**Nanobody mutations at a helical site on an ABC transporter-like protein**

At the centre of this site, a glutamate on a target helix is shared by all three of the binder's variable loops. The target is an ABC transporter-like protein from Paenibacillus larvae, and the binder is a nanobody. No measured affinities stand behind what follows: structures and binding outcomes alike are computed predictions.

Target sequence: MGSRIKIFGYVADNPFLYESLTGYEYITFLSQLWEVSYPEEIVSDLLERFQIKEVYDKRITDYSFGMKKKLAIIGALVHQPKCLILDEPLNGLDPTSAFTAKLFLKEYVNQGNTVFFSTHTLEIAQKLCHRVALLKDGCIYNCDTVENLTQNQSIDLESYYMDVTQSYK

Starting binder sequence: QVQLQESGGGLVQAGGSLRLSCAASGSILSDYTTGWYRQAPGKQRELVAVIIGTSPDYADSVKGRFTISRDNAKNTVYLQMDSLRPEDTAVYYCNALRWKNGYSSYWGQGTQVTVSS

Predicted starting complex, target first:
Amino acid sequence: MGSRIKIFGYVADNPFLYESLTGYEYITFLSQLWEVSYPEEIVSDLLERFQIKEVYDKRITDYSFGMKKKLAIIGALVHQPKCLILDEPLNGLDPTSAFTAKLFLKEYVNQGNTVFFSTHTLEIAQKLCHRVALLKDGCIYNCDTVENLTQNQSIDLESYYMDVTQSYK
Amino acid sequence: QVQLQESGGGLVQAGGSLRLSCAASGSILSDYTTGWYRQAPGKQRELVAVIIGTSPDYADSVKGRFTISRDNAKNTVYLQMDSLRPEDTAVYYCNALRWKNGYSSYWGQGTQVTVSS
Repeated sequence: MGSRIKIFGYVADNPFLYESLTGYEYITFLSQLWEVSYPEEIVSDLLERFQIKEVYDKRITDYSFGMKKKLAIIGALVHQPKCLILDEPLNGLDPTSAFTAKLFLKEYVNQGNTVFFSTHTLEIAQKLCHRVALLKDGCIYNCDTVENLTQNQSIDLESYYMDVTQSYK
Repeated sequence: QVQLQESGGGLVQAGGSLRLSCAASGSILSDYTTGWYRQAPGKQRELVAVIIGTSPDYADSVKGRFTISRDNAKNTVYLQMDSLRPEDTAVYYCNALRWKNGYSSYWGQGTQVTVSS
């Protein structure tokens, strides 16, 4: 039975995990749900990169928020999607974890995949994104490349956003 | 299958320099994200430097002292390590990663770098 949602992976800002499970049990459950073999190479490598290998056999209820978010990212990848949809993916991560997650997203995109993510931190959007959609009051005010919005780095994205949003009081 | 072989490790005094090499066989490294990781005794493996496309990035602890580069003609990635500190002592591993057409990640066997005070 095929699934059209198989090309997407999703991670919420506060991911829902079955916290009575261990990390291993949770990833195994997701593999069964997607009807894929447990992806040993992906999981083993990402556990190492995200530095949560030593807690993988512990119950998720004992994980920090950052550890839960990193496990959720691994879980979103078990079926090898071509597009990740991430809600505040760096929120709540310590600097080392945020750095690792940013590089992971860059690698994923550089290899021909797609990432859509939300953030309230415009500096991250400016440094990481190719295109940005700026929202205010539930509406898209502008959607363009970072280069156009920043006038080829003549201004930063935060300055642009403040000009646009404060002009429309 | 990609095979990666690191070389260039050794013993060096603090303030010294080393150049690590990672030669690849079985595939072309320019199709991969390539980088260097390190693991000190009793610690977890950590990223040191990576080339994503043509753009290098570095861990804060090595920025300004280490330089990653790739020579596509020799199918080799390098790590130039300057101003070495005892804290840089670790086994250094080369990695090649590709997401295209499925996940592929390959690691070398590692090369020991020891920095004495």

The shared glutamate is target Glu107. In the starting model it meets binder Thr33 (CDR1), Ile52 (CDR2), and Leu97 and Trp99 (CDR3). Around it, target Leu103 offers a greasy patch, Lys106 a positive charge, and Asn110 and Gln111 polar side chains. Further along, binder Tyr103 packs on target Glu41, Ile42 and Asp45, while framework Arg45 forms a salt bridge with target Glu48. Residues are numbered sequentially along each chain, not by an antibody scheme. The starting binder is the first lead.

1. The first candidate carries Val50→Leu in CDR2. Val50 packs on target Leu103. Binder with Val50→Leu: predicted to be a comparable hit to the current lead, which stays in place. Leu50 packs on the same leucine, so one greasy side chain probably stands in for another.

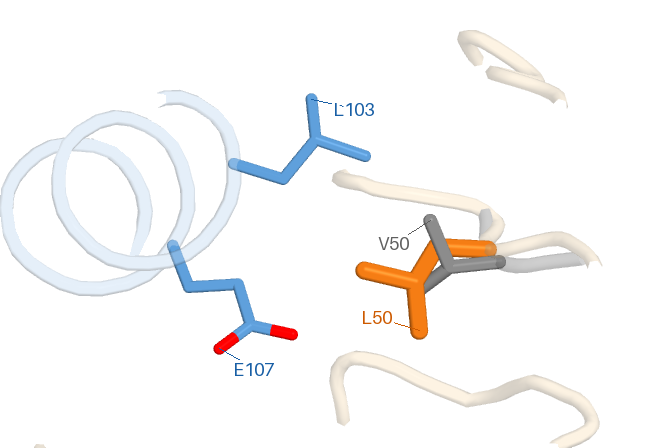
Close-up of Val50→Leu, with the old side chain in gray, the new one in orange and target Leu103 and Glu107 in blue. Each close-up shows one of several predicted models, with close polar atoms joined by dashes; some don't hold up in repeat predictions, and the text doesn't count them.

2. The next mutation is Tyr32→Trp in CDR1. Tyr32 makes only marginal contact with target Gln111. Model output for Tyr32→Trp: unaltered binding to the target, so the lead does not change. Trp32 has no lasting contact. The backbones of Asp31 and Trp99 gain hydrogen bonds to Gln111, while Trp99 stops packing on Glu107. These gains and losses may offset one another.

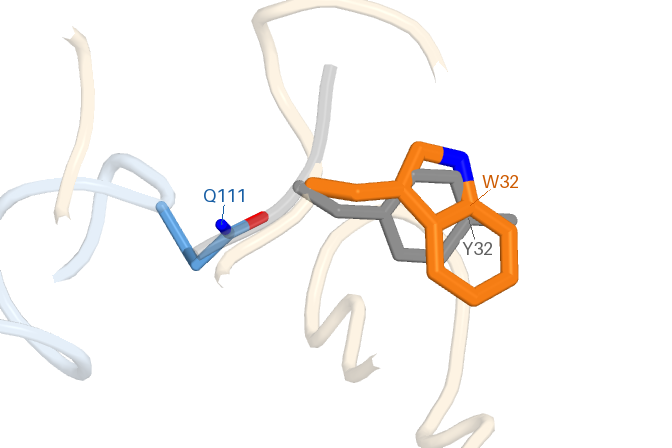
Close-up of Tyr32→Trp beside target Gln111.

3. Tyr32→Lys puts a positive charge at the same CDR1 position, again replacing a tyrosine at the fringe of Gln111. Tyr32→Lys in the binder: predicted to be on par with the current lead, which is kept. Lys32 holds no steady contact, although the Trp99 backbone gains a hydrogen bond to Gln111. With so little contact to lose, position 32 plausibly matters little here.

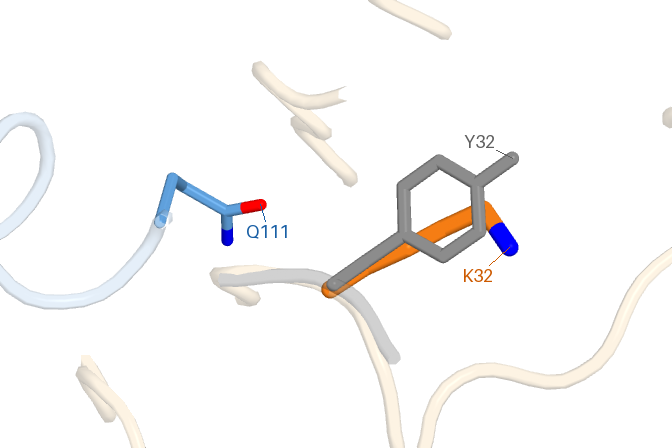
Close-up of Tyr32→Lys beside target Gln111.

4. This candidate combines Tyr32→Ile + Asp57→Met + Tyr58→Asp + Tyr103→Phe. Asp57 (CDR2) packs on target Leu103 and pairs with Lys106. Tyr103 (CDR3) packs on Glu41, Ile42 and Asp45, with hydrogen bonds to Asp45 and, through its backbone, to Gln80. Tyr32 and Tyr58 sit at the edge, near Gln111 and Phe99. For this variant, predicted affinity for the target falls far below that of the current lead, which remains. The model finds no reliable placement, so no new contacts can be read. Losing the negative charge opposite Lys106 may contribute, but the four mutations cannot be separated.

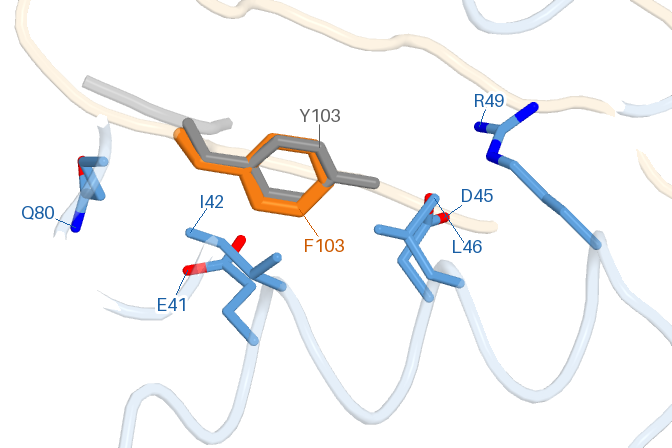
Close-up of Tyr103→Phe, with target Glu41, Ile42, Asp45, Leu46, Arg49 and Gln80 drawn.

5. Asp31→Gln + Thr33→Val + Ile52→Gly + Leu97→Ile touches all three loops. Thr33 packs on Glu107 and hydrogen-bonds to Gln111; Ile52 packs on Lys106, Glu107 and Asn110; Leu97 packs on Glu107; Asp31 only grazes Gln111. Binding strength for this variant is predicted to be far lower than for the current lead, which carries on. No trustworthy pose emerges. Glycine removes the whole side chain at position 52 and valine removes a polar group at 33; either could hurt, and the combination does not say which.

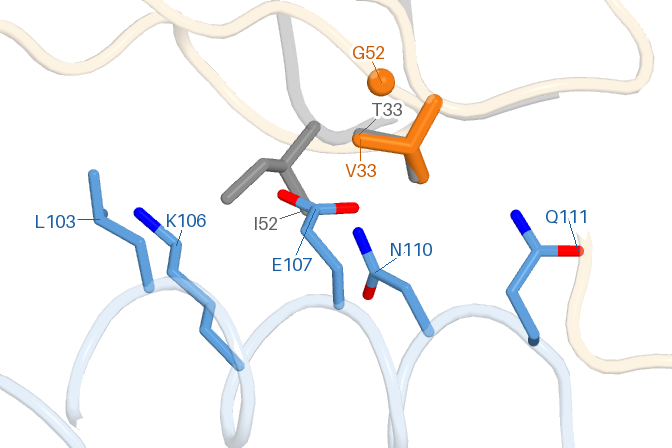
Close-up of Thr33→Val and Ile52→Gly, with target Leu103, Lys106, Glu107, Asn110 and Gln111 drawn.

6. Leu97→Val trims a CDR3 side chain that packs on target Glu107. Binder with Leu97→Val: predicted to be a stronger hit than the current lead, and it becomes the new lead. Val97 still packs on Glu107, while neighbouring Asn95 loses its hydrogen bond to Arg49. The contacts do not explain the gain.

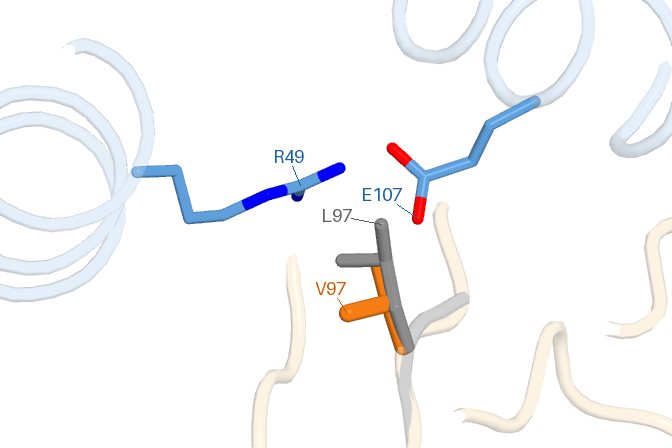
Close-up of Leu97→Val, with target Arg49 and Glu107 drawn.

7. On the Val97 lead, the mutations are Thr33→Lys + Ile52→His + Tyr103→Asn + Ser104→Arg. Thr33 and Ile52 lie against the Glu107 region, with Ile52 now also reaching Leu103. Tyr103 packs on Glu41, Ile42 and Asp45 and bonds to Asp45, Arg49 and Gln80. Ser104 skims Glu41. Model output for this variant: severely impaired binding to the target, so the Val97 lead stands. The pose is too uncertain to interpret. Asparagine cannot supply the aromatic surface of Tyr103, one possible cause among four.

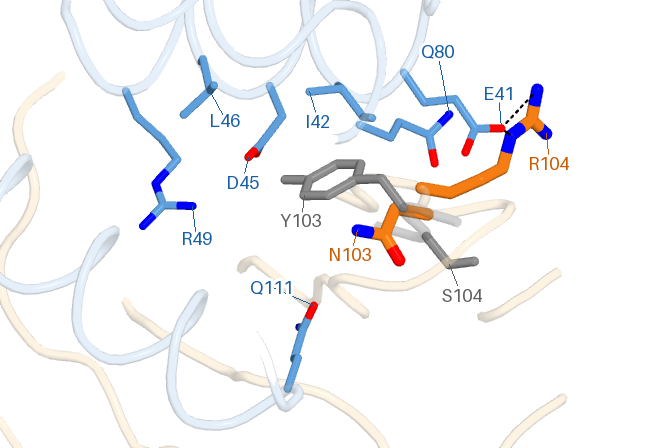
Close-up of Tyr103→Asn and Ser104→Arg, with target Glu41, Ile42, Asp45, Leu46, Arg49, Gln80 and Gln111 drawn.

8. Arg98→Thr replaces a long, charged CDR3 side chain that only brushes target Gln111. Arg98→Thr in the binder: predicted to be a better binder than the current lead, so it is carried forward alongside Val97. Thr98 touches Gln111 just as lightly, and the contacts leave the improvement unexplained.

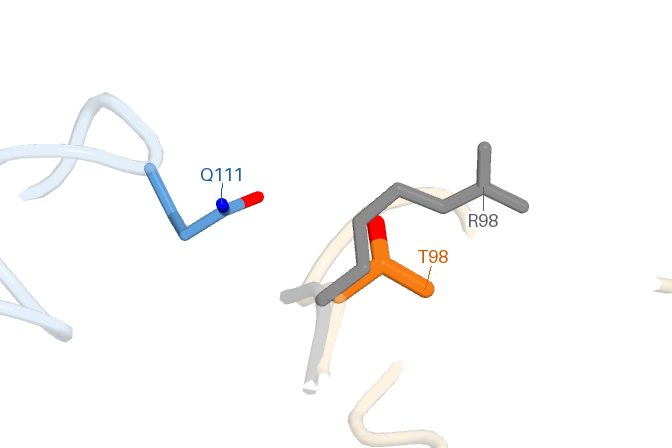
Close-up of Arg98→Thr beside target Gln111.

9. Four mutations follow: Thr33→His + Ile52→Phe + Val97→Asn + Gly102→Lys. In the lead, Thr33 and Val97 pack on Glu107, Ile52 packs on Leu103, Lys106 and Asn110, and Gly102 lightly meets Gln80. For this variant, predicted affinity for the target falls relative to the current lead, which is retained. His33 gains packing on Asn110 and Gln111 and a hydrogen bond to Asn110. Phe52, however, leaves Leu103 and Lys106 for Asn110 and Gln111, Asn97 contacts Glu107 only weakly, and Lys102 adds nothing at Gln80. Lost greasy contact at Leu103 may outweigh the polar gains, though the mutations are not isolated.

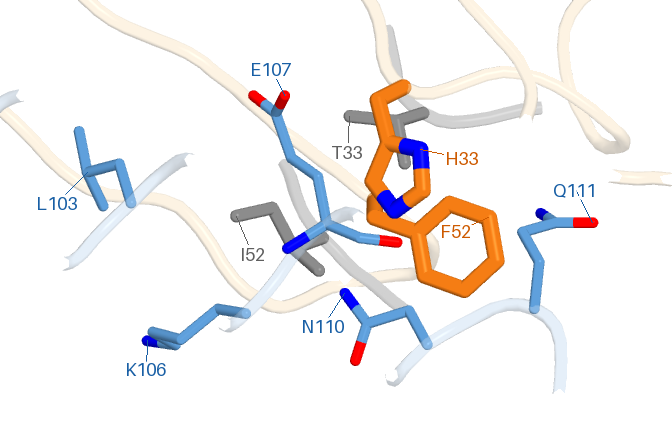
Close-up of Thr33→His and Ile52→Phe, with target Leu103, Lys106, Glu107, Asn110 and Gln111 drawn.

10. Thr98→Pro alters the recently changed CDR3 position, where Thr98 lightly meets Gln111. Binding strength for the Thr98→Pro variant is predicted to be far lower than for the current lead, which stays. The model no longer places the binder with confidence. Proline's rigidity may be incompatible with the loop shape needed here.

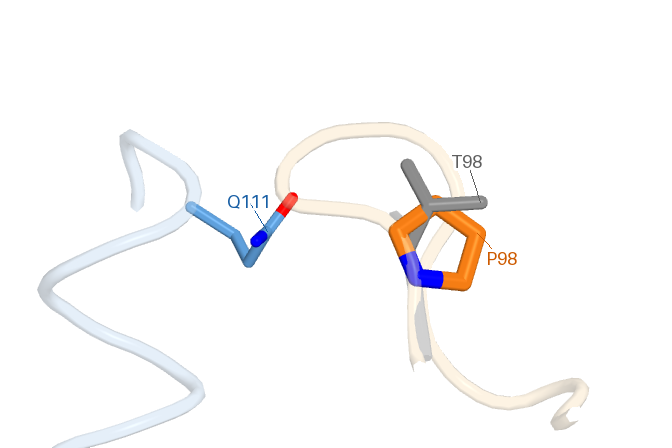
Close-up of Thr98→Pro, laid onto the earlier design's pose, beside target Gln111.

11. This candidate joins Ser55→Asp + Asp57→Glu in CDR2 to Tyr103→Phe + Ser105→Gly in CDR3. Ser55 grazes Lys106, and Asp57 packs on Leu103 and pairs with Lys106. Tyr103 packs on Glu41, Ile42 and Asp45, with hydrogen bonds to Asp45 and Gln80; the Ser105 backbone bonds to Glu41. Binder with these four mutations: predicted to be a stronger hit than the current lead, and all four are carried forward. Glu57 keeps the packing and salt bridge, and Phe103 keeps the packing and backbone bond but loses the side-chain bond to Asp45. Asp55 has no steady contact, and Gly105 barely meets Glu41. Elsewhere, Thr33 bonds to Gln111, Tyr37 packs on Arg49 and Gln44 packs on Glu54, while Val50 leaves Leu103 and the Trp99 backbone loses its bond to Gln111. Preserved charge and aromaticity may explain why the swaps are tolerated, but not which one helps.

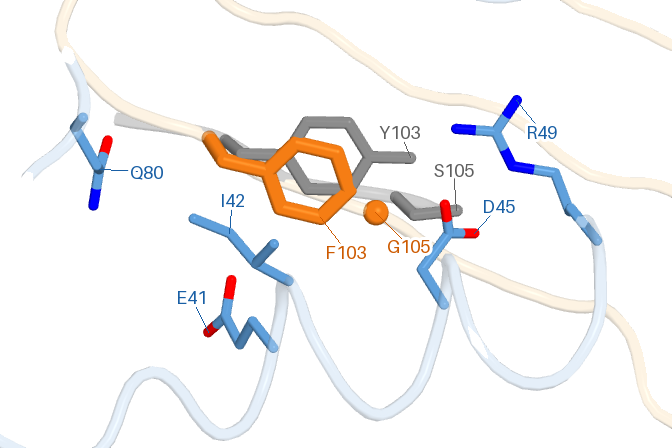
Close-up of Tyr103→Phe and Ser105→Gly, with target Glu41, Ile42, Asp45, Arg49 and Gln80 drawn.

12. Gly53→Arg + Val97→Tyr + Lys100→Gln + Gly102→Thr enlarges three small residues and removes one charge. Val97 packs on Glu107; Gly53, Lys100 and Gly102 lie at the margins of Asn110, Gln111 and Gln80. Model output for this variant: drastically impaired binding to the target, and the lead is unchanged. With no dependable pose, the contacts offer no explanation. Added bulk is a plausible problem, but its location remains unknown.

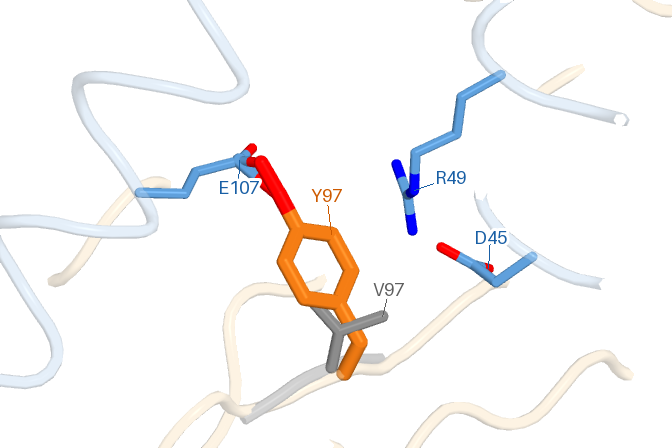
Close-up of Val97→Tyr, with target Asp45, Arg49 and Glu107 drawn.

13. Ile52→Tyr tests a single CDR2 residue that packs on target Leu103, Lys106 and Asn110. Ile52→Tyr in the binder: predicted to be a poorer binder than the current lead, which holds. Tyr52 packs on Lys106 and Glu107 but gives up Leu103 and Asn110. The lost greasy contact with Leu103 probably costs more than the new one returns.

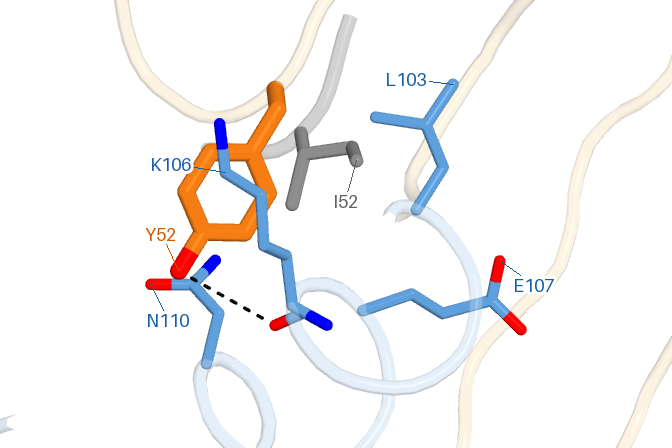
Close-up of Ile52→Tyr, with target Leu103, Lys106, Glu107 and Asn110 drawn.

14. Ile52→Lys puts a positive charge at that same position, beside Leu103, Lys106 and Asn110. For the Ile52→Lys variant, predicted affinity for the target falls far below the current lead's, and the lead is kept. No pose is secure enough to show new contacts. A charged side chain suits Leu103 poorly and may repel Lys106.

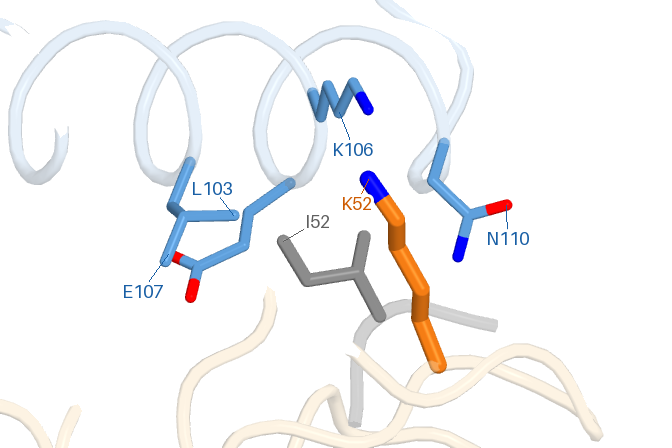
Close-up of Ile52→Lys, with target Leu103, Lys106, Glu107 and Asn110 drawn.

15. Val97→Ile enlarges the CDR3 side chain packing on Glu107. Binding strength for the Val97→Ile variant is predicted to be far lower than for the current lead, which persists. Ile97 only skirts Asp45, Arg49, Glu107 and Gln111. Tyr37 gains a hydrogen bond to Arg49, but Ile52 leaves Leu103, and Trp99 loses its packing on Ile42 and its hydrogen bond to Glu107. Isoleucine's shape seems ill suited here; size alone is not the answer, since equally large leucine is accommodated in the starting binder.

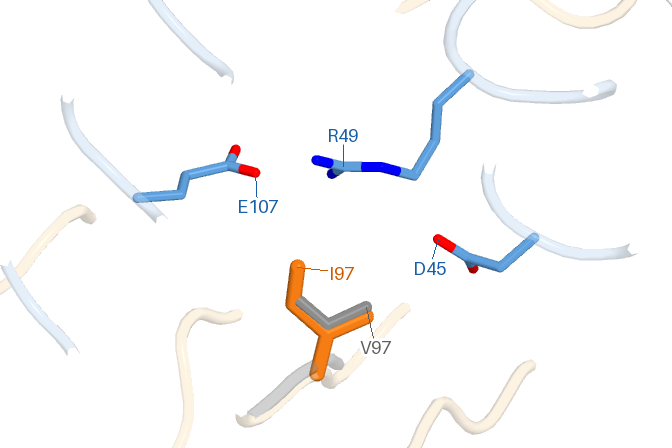
Close-up of Val97→Ile, with target Asp45, Arg49 and Glu107 drawn.

16. Thr33→Leu replaces a CDR1 residue that packs on Glu107 and hydrogen-bonds to Gln111. Binder with Thr33→Leu: predicted to be a much weaker hit than the current lead, which is not replaced. Leu33 packs on Glu107, Asn110 and Gln111, but the hydrogen bond is gone. Leu47 regains Leu103, Ile52 reaches Glu107 and Trp107 bonds to Asp45, while Gln44 leaves Glu54, Val97 leaves Glu107 and Trp99 leaves Ile42. A greasy side chain probably fits these polar neighbours poorly, despite touching more of them.

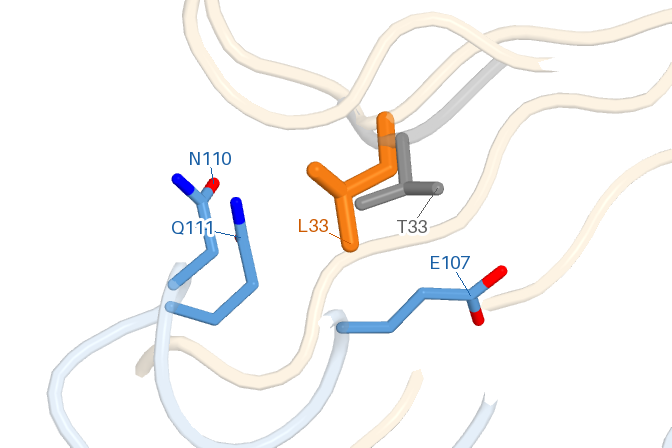
Close-up of Thr33→Leu, with target Glu107, Asn110 and Gln111 drawn.

17. Gly102→Leu adds a greasy side chain in CDR3, where glycine lightly meets target Gln80. Model output for Gly102→Leu: strongly impaired binding to the target, so the lead remains. Leu102 packs on Gln80, Arg45 packs on Glu48, and the backbones of Val97 and Trp99 bond to Gln111. Trp99, however, loses its hydrogen bond to Glu107 and its packing on Gln111. Greasy contact with a polar glutamine likely offers little to offset that.

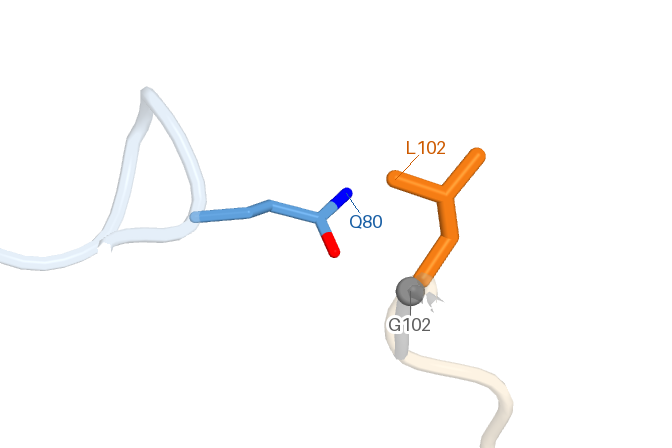
Close-up of Gly102→Leu beside target Gln80.

The overall best is therefore the lead formed by Leu97→Val, then Arg98→Thr, then Ser55→Asp + Asp57→Glu + Tyr103→Phe + Ser105→Gly. Its predicted binding is far stronger than that of the starting binder, and its modelled interface is confident.

Final binder sequence: QVQLQESGGGLVQAGGSLRLSCAASGSILSDYTTGWYRQAPGKQRELVAVIIGTDPEYADSVKGRFTISRDNAKNTVYLQMDSLRPEDTAVYYCNAVTWKNGFSGYWGQGTQVTVSS

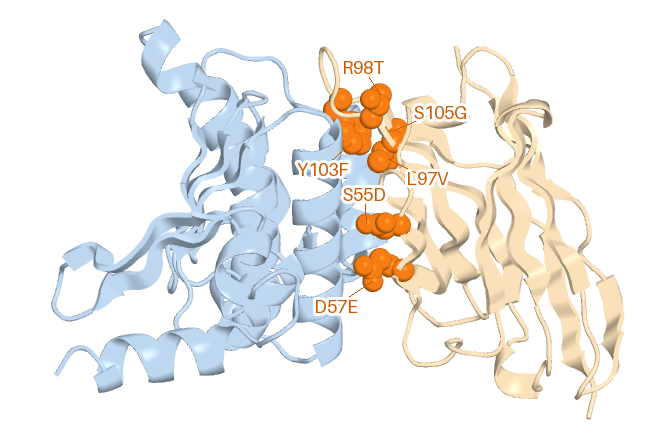
The whole final complex, with the target in pale blue, the binder in pale orange and the side chains that differ from the start as orange spheres.

The predictions favor a binder that matches each part of this site in kind. Position 52 wants a greasy, medium-sized side chain against Leu103 and the neighbouring helix: isoleucine outperforms tyrosine and, by more, lysine, while glycine, histidine and phenylalanine appear only in losing combinations. Position 33 favors small, polar threonine beside Glu107 and Gln111. Leucine there is clearly unfavorable; valine, lysine and histidine fare poorly only in company, so their own effects stay open.

In CDR3, position 97 favors valine over leucine, and isoleucine is best avoided. Position 98 prefers threonine to arginine and should not be proline. Gly102 is best left alone: leucine is harmful by itself, and lysine and threonine occur only in losing groups. Position 103 appears to need an aromatic ring against Glu41, Ile42 and Asp45. Phenylalanine is acceptable in the final lead, although it also appears in one failed combination.

An acid at position 57 keeps the salt bridge with Lys106, and both aspartate and glutamate can do so. The separate value of Asp55, Glu57, Phe103 and Gly105 remains unresolved. Trp99, which spans Ile42 to Gln111, and Arg45, paired with Glu48, look important from their contacts but are never mutated. Positions 32 and 50 tolerate the single changes tried in the starting binder, so they offer less leverage than the residues around Glu107.